The site on RsfS, a bacterial ribosomal silencing factor, posed a problem of mixed chemistry. Aromatic and aliphatic side chains lay among charged groups and exposed backbone, so an antibody Fv had to cover greasy surface without stranding polar atoms. Every structure and binding outcome here was computed rather than measured.

Target: MEGAILARRIVDLLADRQAEDILLLDIGKVTLFADYFVIASAETTRQMRALCDALDSELAKDGITPYGREGEPDSGWILLDLGDVIVHIFAPDERNFYDLEGLYRAATPVVRIQ

Starting Fv: VH: EVQLQQSGAELVRPGASVKLSCTASGFTLTDYYLHWVKQRPEQGLEWIGRIYPSNGNTEYDPSFQGKATITADTSSNTAYLELSSLTSEDTAVYYCTRMNIQLGGAADYWGQGTSVTVSS VL: DIQMTQSPASLSASVGETVTITCRASGNISFNRAWYQQKQGKSPQLLVYNTNYLADGVPSRFSGSGSGTQYSLKINSLQPEDFGSYYCQHVGFKPPFTFGGGTKLEVK

Modelled complex:
Amino acid sequence: MEGAILARRIVDLLADRQAEDILLLDIGKVTLFADYFVIASAETTRQMRALCDALDSELAKDGITPYGREGEPDSGWILLDLGDVIVHIFAPDERNFYDLEGLYRAATPVVRIQ
Amino acid sequence: EVQLQQSGAELVRPGASVKLSCTASGFTLTDYYLHWVKQRPEQGLEWIGRIYPSNGNTEYDPSFQGKATITADTSSNTAYLELSSLTSEDTAVYYCTRMNIQLGGAADYWGQGTSVTVSS
Amino acid sequence: DIQMTQSPASLSASVGETVTITCRASGNISFNRAWYQQKQGKSPQLLVYNTNYLADGVPSRFSGSGSGTQYSLKINSLQPEDFGSYYCQHVGFKPPFTFGGGTKLEVK
Repeated sequence: MEGAILARRIVDLLADRQAEDILLLDIGKVTLFADYFVIASAETTRQMRALCDALDSELAKDGITPYGREGEPDSGWILLDLGDVIVHIFAPDERNFYDLEGLYRAATPVVRIQ
Repeated sequence: EVQLQQSGAELVRPGASVKLSCTASGFTLTDYYLHWVKQRPEQGLEWIGRIYPSNGNTEYDPSFQGKATITADTSSNTAYLELSSLTSEDTAVYYCTRMNIQLGGAADYWGQGTSVTVSS
Repeated sequence: DIQMTQSPASLSASVGETVTITCRASGNISFNRAWYQQKQGKSPQLLVYNTNYLADGVPSRFSGSGSGTQYSLKINSLQPEDFGSYYCQHVGFKPPFTFGGGTKLEVK
């Protein structure tokens, strides 16, 4: 699956599952390791777990095996490595603390769903 | 053109504190994470912690909690590492390094190192 | 926490030989994999990032590779300037950024 198509599908899944402040960044011109970030917030540990379960289920249907994962729902930050696409799901406090959006301010926003 | 210039060698007594500096040139410190790394004589590299100078947020390896304090002064493009309650285990060379986010966080530039010797 | 197991701890080789150094991480994220060279009395220098990309100025006799939790640094046709210490590191966004234990590469 092409990275752009995969990234938009993940945005749609997260939006359908009520993730907040979803941001798709095109990082391909400012990094050498991936093409897209998908960044979203989950208000509670329960919601974060539900989002991760939905991603796991949907990726399995498409035959997509992640290269790797870091973090657990109660850690406030889940990172999922899909190769060309990196998914970040944050608790709101952790999102502000780490400020990936500021760090990658030279990247191009493609989609933002508040 | 990119340089990380570290302060000079320190000879200090046990129980004292020391504050090391790392001044960046050729880039703006607030654009990067800056990390500190410890290397004891004839030993490997140990990650101490990092600072994001844009907002001052820090994180430390658990083994350096309470030992190390990392700060930055963005107006002077300088980061600092303070080590407290020094013991002989703190005798080491301390490096500052720039983690390059465009390279996935790899440390692309290193300071020359500052030697700290703790002796009675 | 990410644990980094680097092997071997020391390695003796002759100029012209090919050597491989291995690092095992508890995670398998490819961009989190970097290698550094440290010559005696000098600061470490970046060799490889994102598993298999060479840093600027690194000779092509160096190569990185990896799959799953294991990744390697290979040095083809060793030159005298290649002797020294080598470290893998877990890099990326989520700390801690742990180093492997190191490999001292010495002339035989």

Binder residues carry HC (heavy chain) or LC (light chain), and unprefixed residues belong to the target. Numbering is sequential along each chain.

## Step 1: Four loops

The predicted verdict on HC D31T, HC Y52V, HC L103A and LC N28D was an impaired binder. Threonine reduced a salt bridge with R105 to simple packing, valine lost the tyrosine's contact with target L103, alanine left L32, and aspartate dropped a hydrogen bond to the Y67 backbone. Any of these losses could have mattered.

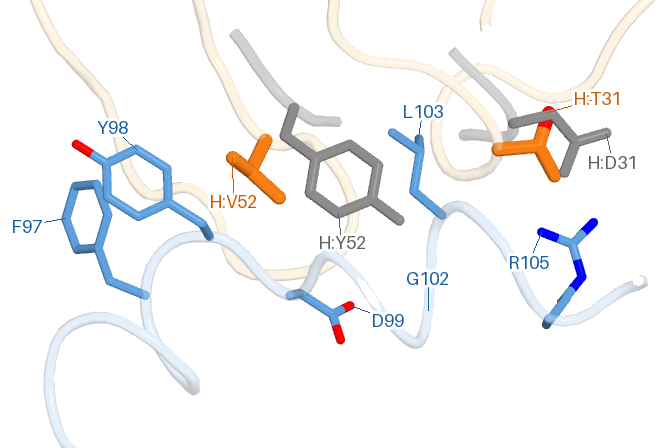
HC Y52V and HC D31T near F97, Y98, D99, L103 and R105, with old side chains gray, new ones orange and target residues blue. These views use one predicted model apiece and draw its polar contacts as dashes; a bond that most other predictions lack is treated as absent in the text.

## Step 2: Proline in CDR-H2

Against the target, HC Y52P made for a worse predicted binder. The tyrosine had rested on target L103, whereas proline found no lasting contact. HC N55 gained a hydrogen bond to the F97 backbone, but HC Q102 lost its backbone bond with L32. The ring's reach probably mattered.

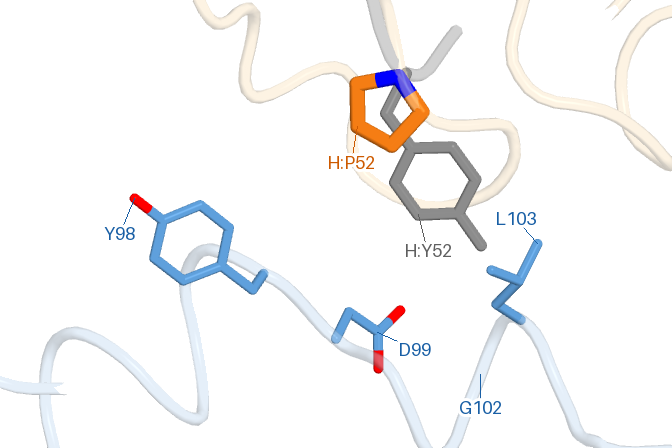
HC Y52P near target Y98, D99, G102 and L103.

## Step 3: A hydroxyl in CDR-L1

LC F31Y was predicted to bind more loosely than the best design so far, still the starting Fv. Phenylalanine had nestled against F33, L79 and I86, while tyrosine only grazed F33 and D81. The hydroxyl may have been unwelcome in that nonpolar spot, displacing the ring.

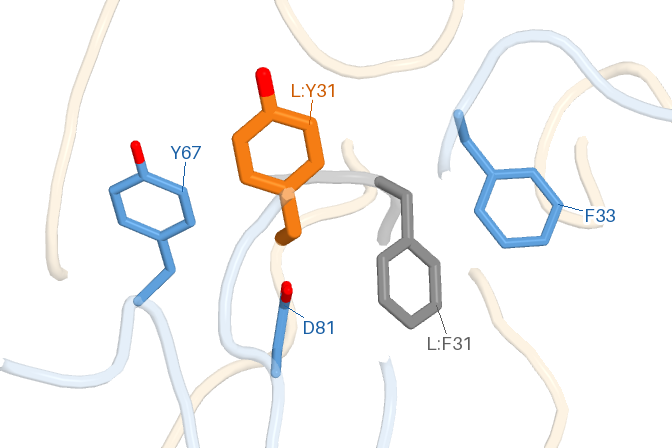
LC F31Y near F33, Y67 and D81, with the old binder laid onto the new pose.

## Step 4: Two light-chain loops

The variant with LC I29T and LC F93R behaved as a severely compromised binder in the predictions. Isoleucine had contacted G68 and D81, and phenylalanine had sat among F33, F37, W77 and Y104. The variant could not be placed reliably, so its contacts were unknown. Burying a charge among those rings was a plausible cause, though not an isolated one.

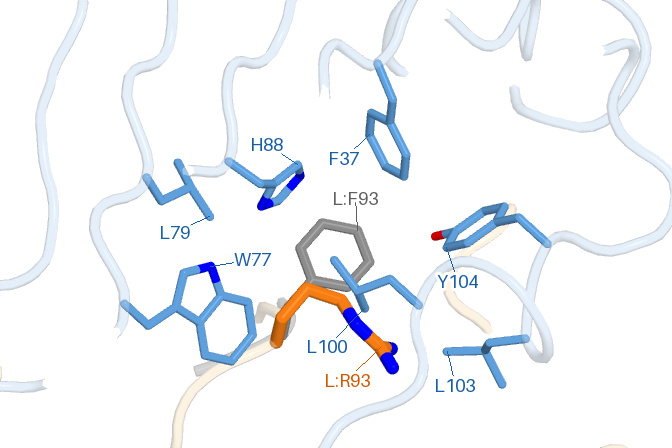
LC F93R, laid onto the earlier design's pose, near F37, W77, L79, H88 and Y104.

## Step 5: CDR-H1, L1 and L3

For HC D31T, HC Y33H, LC F31P and LC K94L, the computed verdict was a badly impaired binder. The original residues had supplied the R105 salt bridge, a hydrogen bond to the Y98 backbone, and packing against target L103, F33 and W77, among others. No trustworthy pose emerged to show which change did the damage.

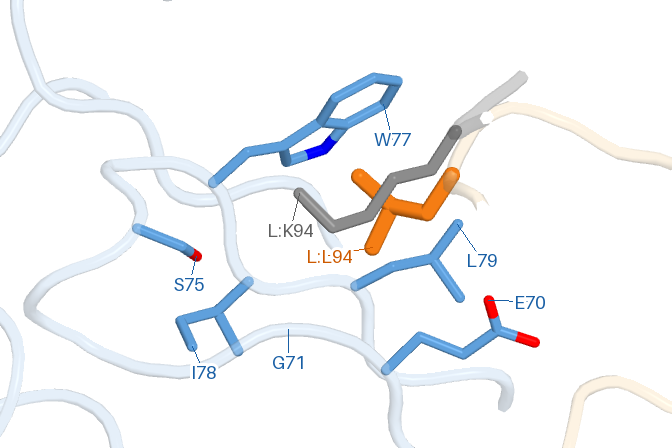
LC K94L near E70, G71, W77 and I78.

## Step 6: Four aromatic positions

Together, HC Y33F, HC Y52L, LC F31L and LC Y49V made for a worse modelled binder. HC F33 still touched target L103 but had no hydroxyl for the Y98 backbone, and HC L52 lost target L103. LC L31 kept L79 while exchanging F33 and I86 for E70, and LC V49 moved from L32 to F33. Trimming these side chains apparently cost more than the rearrangement returned.

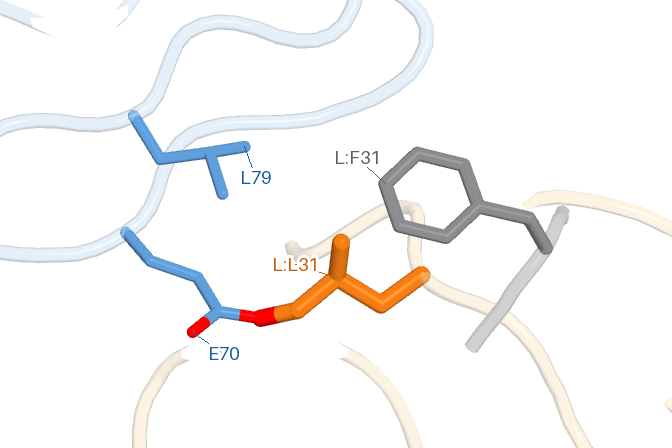
LC F31L near E70 and L79, with the old binder laid onto the new pose.

## Step 7: Proline in CDR-H3

HC I101P was predicted to bind more tightly than the best design so far and was carried forward. Like isoleucine, proline lay against target L103 and Y104 and hydrogen-bonded to Y104 through its backbone, so its own contacts did not explain the gain. It may have stiffened the loop in a useful shape. Elsewhere, HC Y52 gained a hydrogen bond to D99 and HC N55 one to the F97 backbone, while HC Q102 lost its bond with L32.

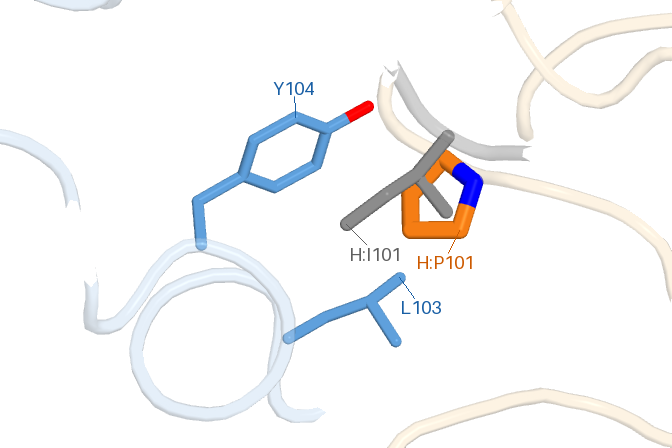
HC I101P beside target L103 and Y104.

## Step 8: Two polar positions

The variant with HC Q102A and LC S30T behaved as an equivalent binder in the predictions and was not kept. Alanine preserved contact with V30 and added a backbone hydrogen bond to T31. Threonine retained serine's bonds to E70 and also reached G68 and D81, without evident net benefit.

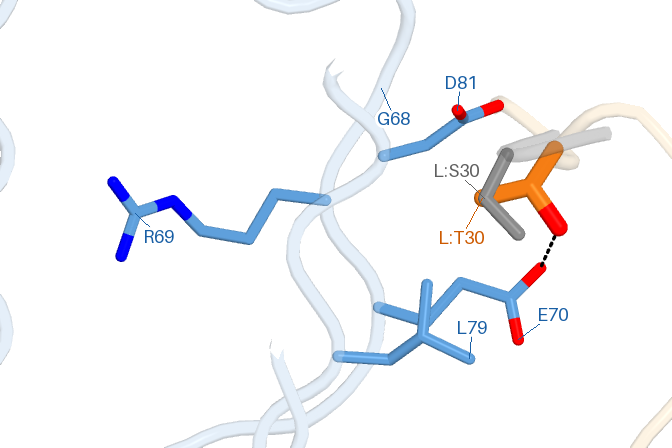
LC S30T near G68, R69, E70 and D81.

## Step 9: Moving a positive charge

The predicted verdict on LC F31R with LC K94M was an equivalent binder, so neither was adopted. Phenylalanine, by then against F33 and D81, gave way to an arginine that formed a salt bridge with D81 and hydrogen-bonded to the F33 and G83 backbones. Methionine surrendered lysine's bond to the W77 backbone but added packing against E70 and G71. Gains and losses may have cancelled.

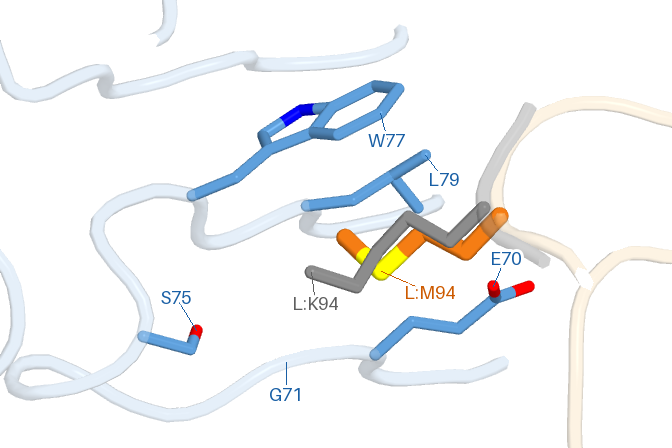
LC K94M near E70, G71 and W77.

## Step 10: CDR-H3, L1 and L3

Against the target, HC G105L, LC S30T, LC F31R and LC K94I made for a far better predicted binder, and all four were kept. Leucine reached target L103, where glycine had made no steady contact. Threonine spread over G68, R69, E70 and D81, and arginine again paired with D81 and nearby backbone. Isoleucine lost the W77 hydrogen bond but covered E70, G71, W77 and I78.

Since LC S30T and LC F31R had each appeared in neutral variants, the new aliphatic side chains, or the combination itself, probably made the difference.

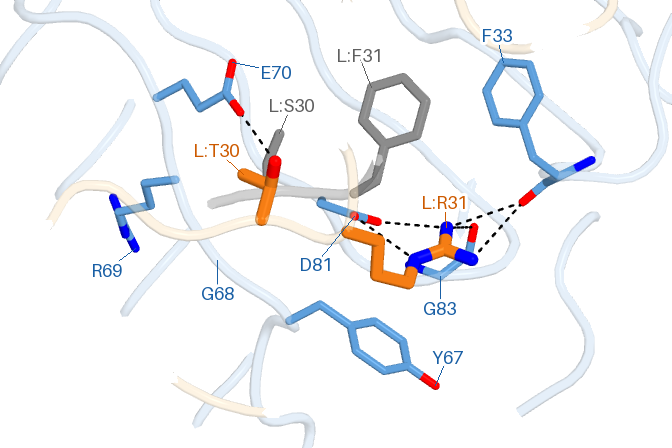
LC S30T and LC F31R near F33, Y67, E70, D81 and G83.

## Step 11: Alanines and aspartates

With HC Y32A, LC T30A, LC N50D and LC Y53D, binding was predicted to be looser than for the best design so far. LC A30 lost the hydrogen bond to E70, and LC D53 gave up the tyrosine's L32 backbone bond and its packing against L32 and F33. Contacts at the other two positions changed little, though two new carboxylates probably suited the greasy L32 and F33 poorly.

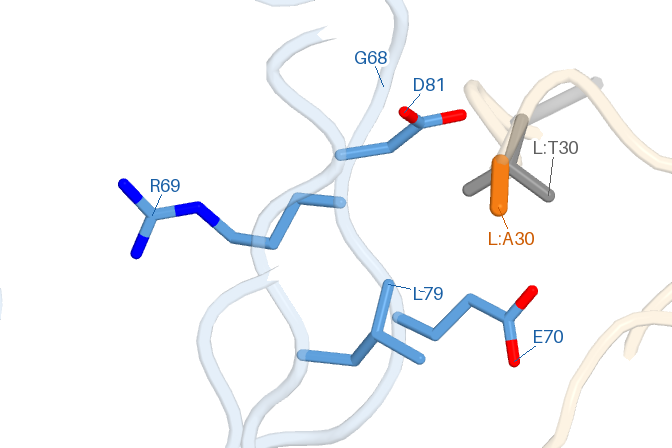
LC T30A near G68, R69, E70 and D81.

## Step 12: A methyl and a hydroxyl

The variant with HC G104A and LC F93Y behaved as an improved binder in the predictions, and both substitutions were retained. Alanine settled against F33, which glycine had only brushed. Tyrosine kept the ring's contacts with F37, W77, L79, H88, L100 and Y104 and added a hydrogen bond to Y104. Either small addition, or both, could have refined the fit.

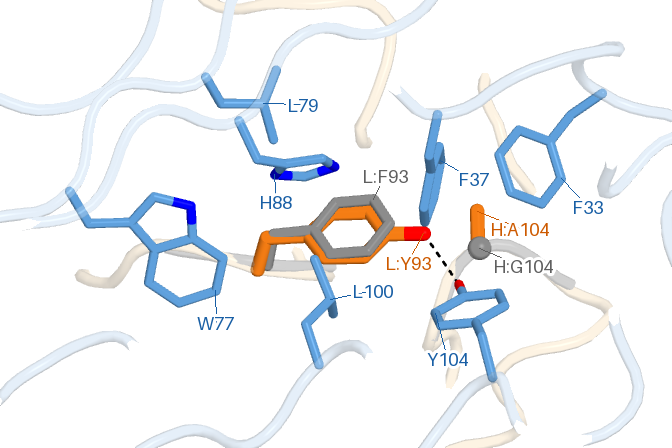
LC F93Y and HC G104A near F33, F37, W77, H88 and Y104.

## Step 13: Revisiting substituted positions

For HC P101V, HC A104M, LC R31N and LC I94S, the computed verdict was a greatly impaired binder. Both HC positions kept their partners. Asparagine, however, lost arginine's salt bridge and hydrogen bonds, and serine only skimmed E70 and W77. That pointed toward the LC changes, although altered CDR-H3 shape could have contributed.

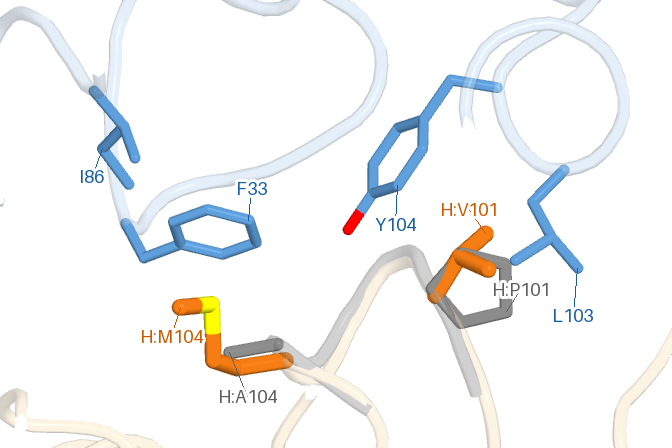
HC P101V and HC A104M near target F33, I86, L103 and Y104.

## Step 14: Exchanging rings and charges

HC Y32H, HC R50Y, LC Y49E and LC Y93W made for a worse predicted binder. HC H32 remained peripheral, HC Y50 had less contact with Y98 than arginine had, and LC E49 lost a faint touch on L32. Tryptophan still occupied the aromatic pocket and bonded to Y104, but HC L105 came off target L103. The larger ring might have shifted its neighbours, though the contacts identified no single cause.

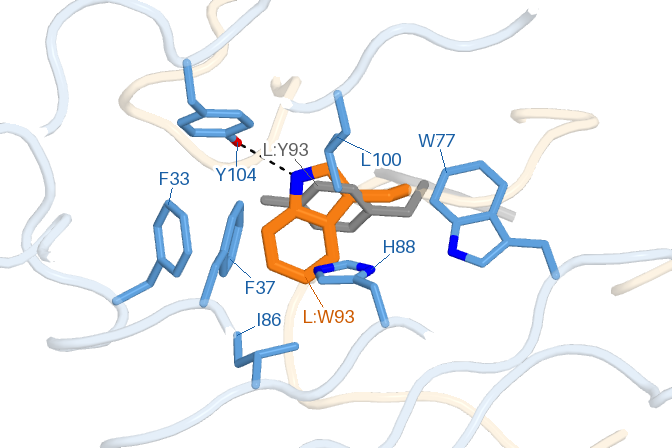
LC Y93W near F33, F37, W77, I86, H88 and Y104.

## Step 15: CDR-H2, L2 and L3

With HC Y52V, HC N57S, LC N50F and LC Y93Q, binding was expected to be looser than for the best design so far. Serine and phenylalanine preserved the contacts with F97 and F33, respectively. Valine exchanged D99 and target L103 for Y98, and glutamine lost F37, H88, L100 and Y104. Removing the two tyrosines was the likeliest cost.

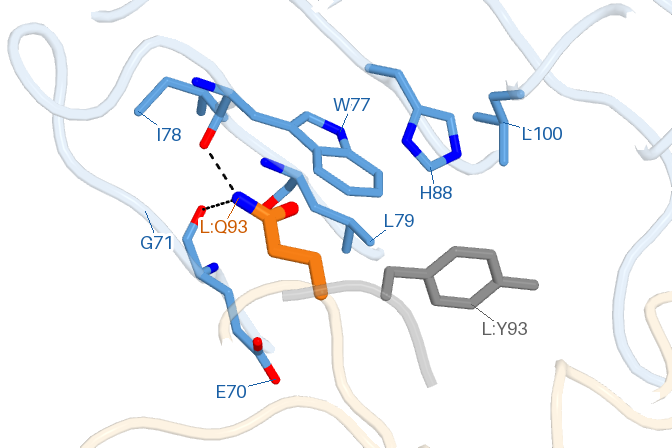
LC Y93Q near E70, W77, L79, H88 and L100.

## The resulting design and its lessons

The best design came from step 12 and was predicted to be far better than the start. It carried HC P101, HC A104, HC L105, LC T30, LC R31, LC Y93 and LC I94.

Final Fv: VH: EVQLQQSGAELVRPGASVKLSCTASGFTLTDYYLHWVKQRPEQGLEWIGRIYPSNGNTEYDPSFQGKATITADTSSNTAYLELSSLTSEDTAVYYCTRMNPQLALAADYWGQGTSVTVSS VL: DIQMTQSPASLSASVGETVTITCRASGNITRNRAWYQQKQGKSPQLLVYNTNYLADGVPSRFSGSGSGTQYSLKINSLQPEDFGSYYCQHVGYIPPFTFGGGTKLEVK

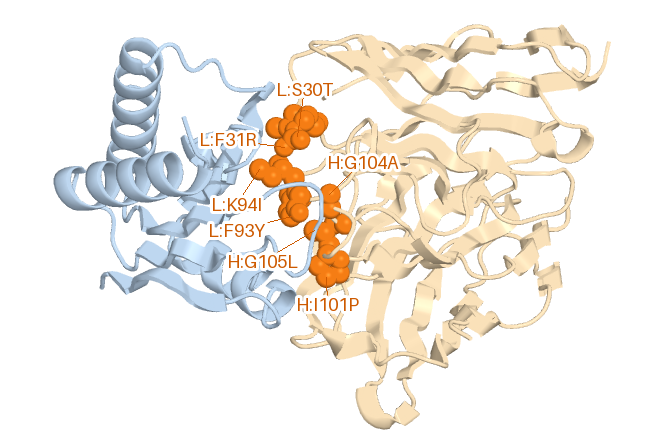
The final complex, with the target pale blue, the binder pale orange and side chains that differ from the start as orange spheres.

The predictions favored an aromatic anchor, LC Y93, among F37, W77, L79 and Y104, with nonpolar packing around it: HC P101 and HC L105 on target L103, HC A104 on F33, and LC I94 on W77. Of these, only the proline's benefit was isolated.

At the polar edges, they favored complementary partners: the LC T30 hydroxyl for E70, positive LC R31 for D81 and negative HC D31 for R105. Tyrosines at HC 33, HC 52 and LC 53 suited places where greasy side chains met polar groups. The changes to avoid, mostly judged in combination, were shrinking those tyrosines, putting arginine or glutamine at LC 93, using short polar residues at LC 31 and LC 94, and adding acids beside L32 and F33.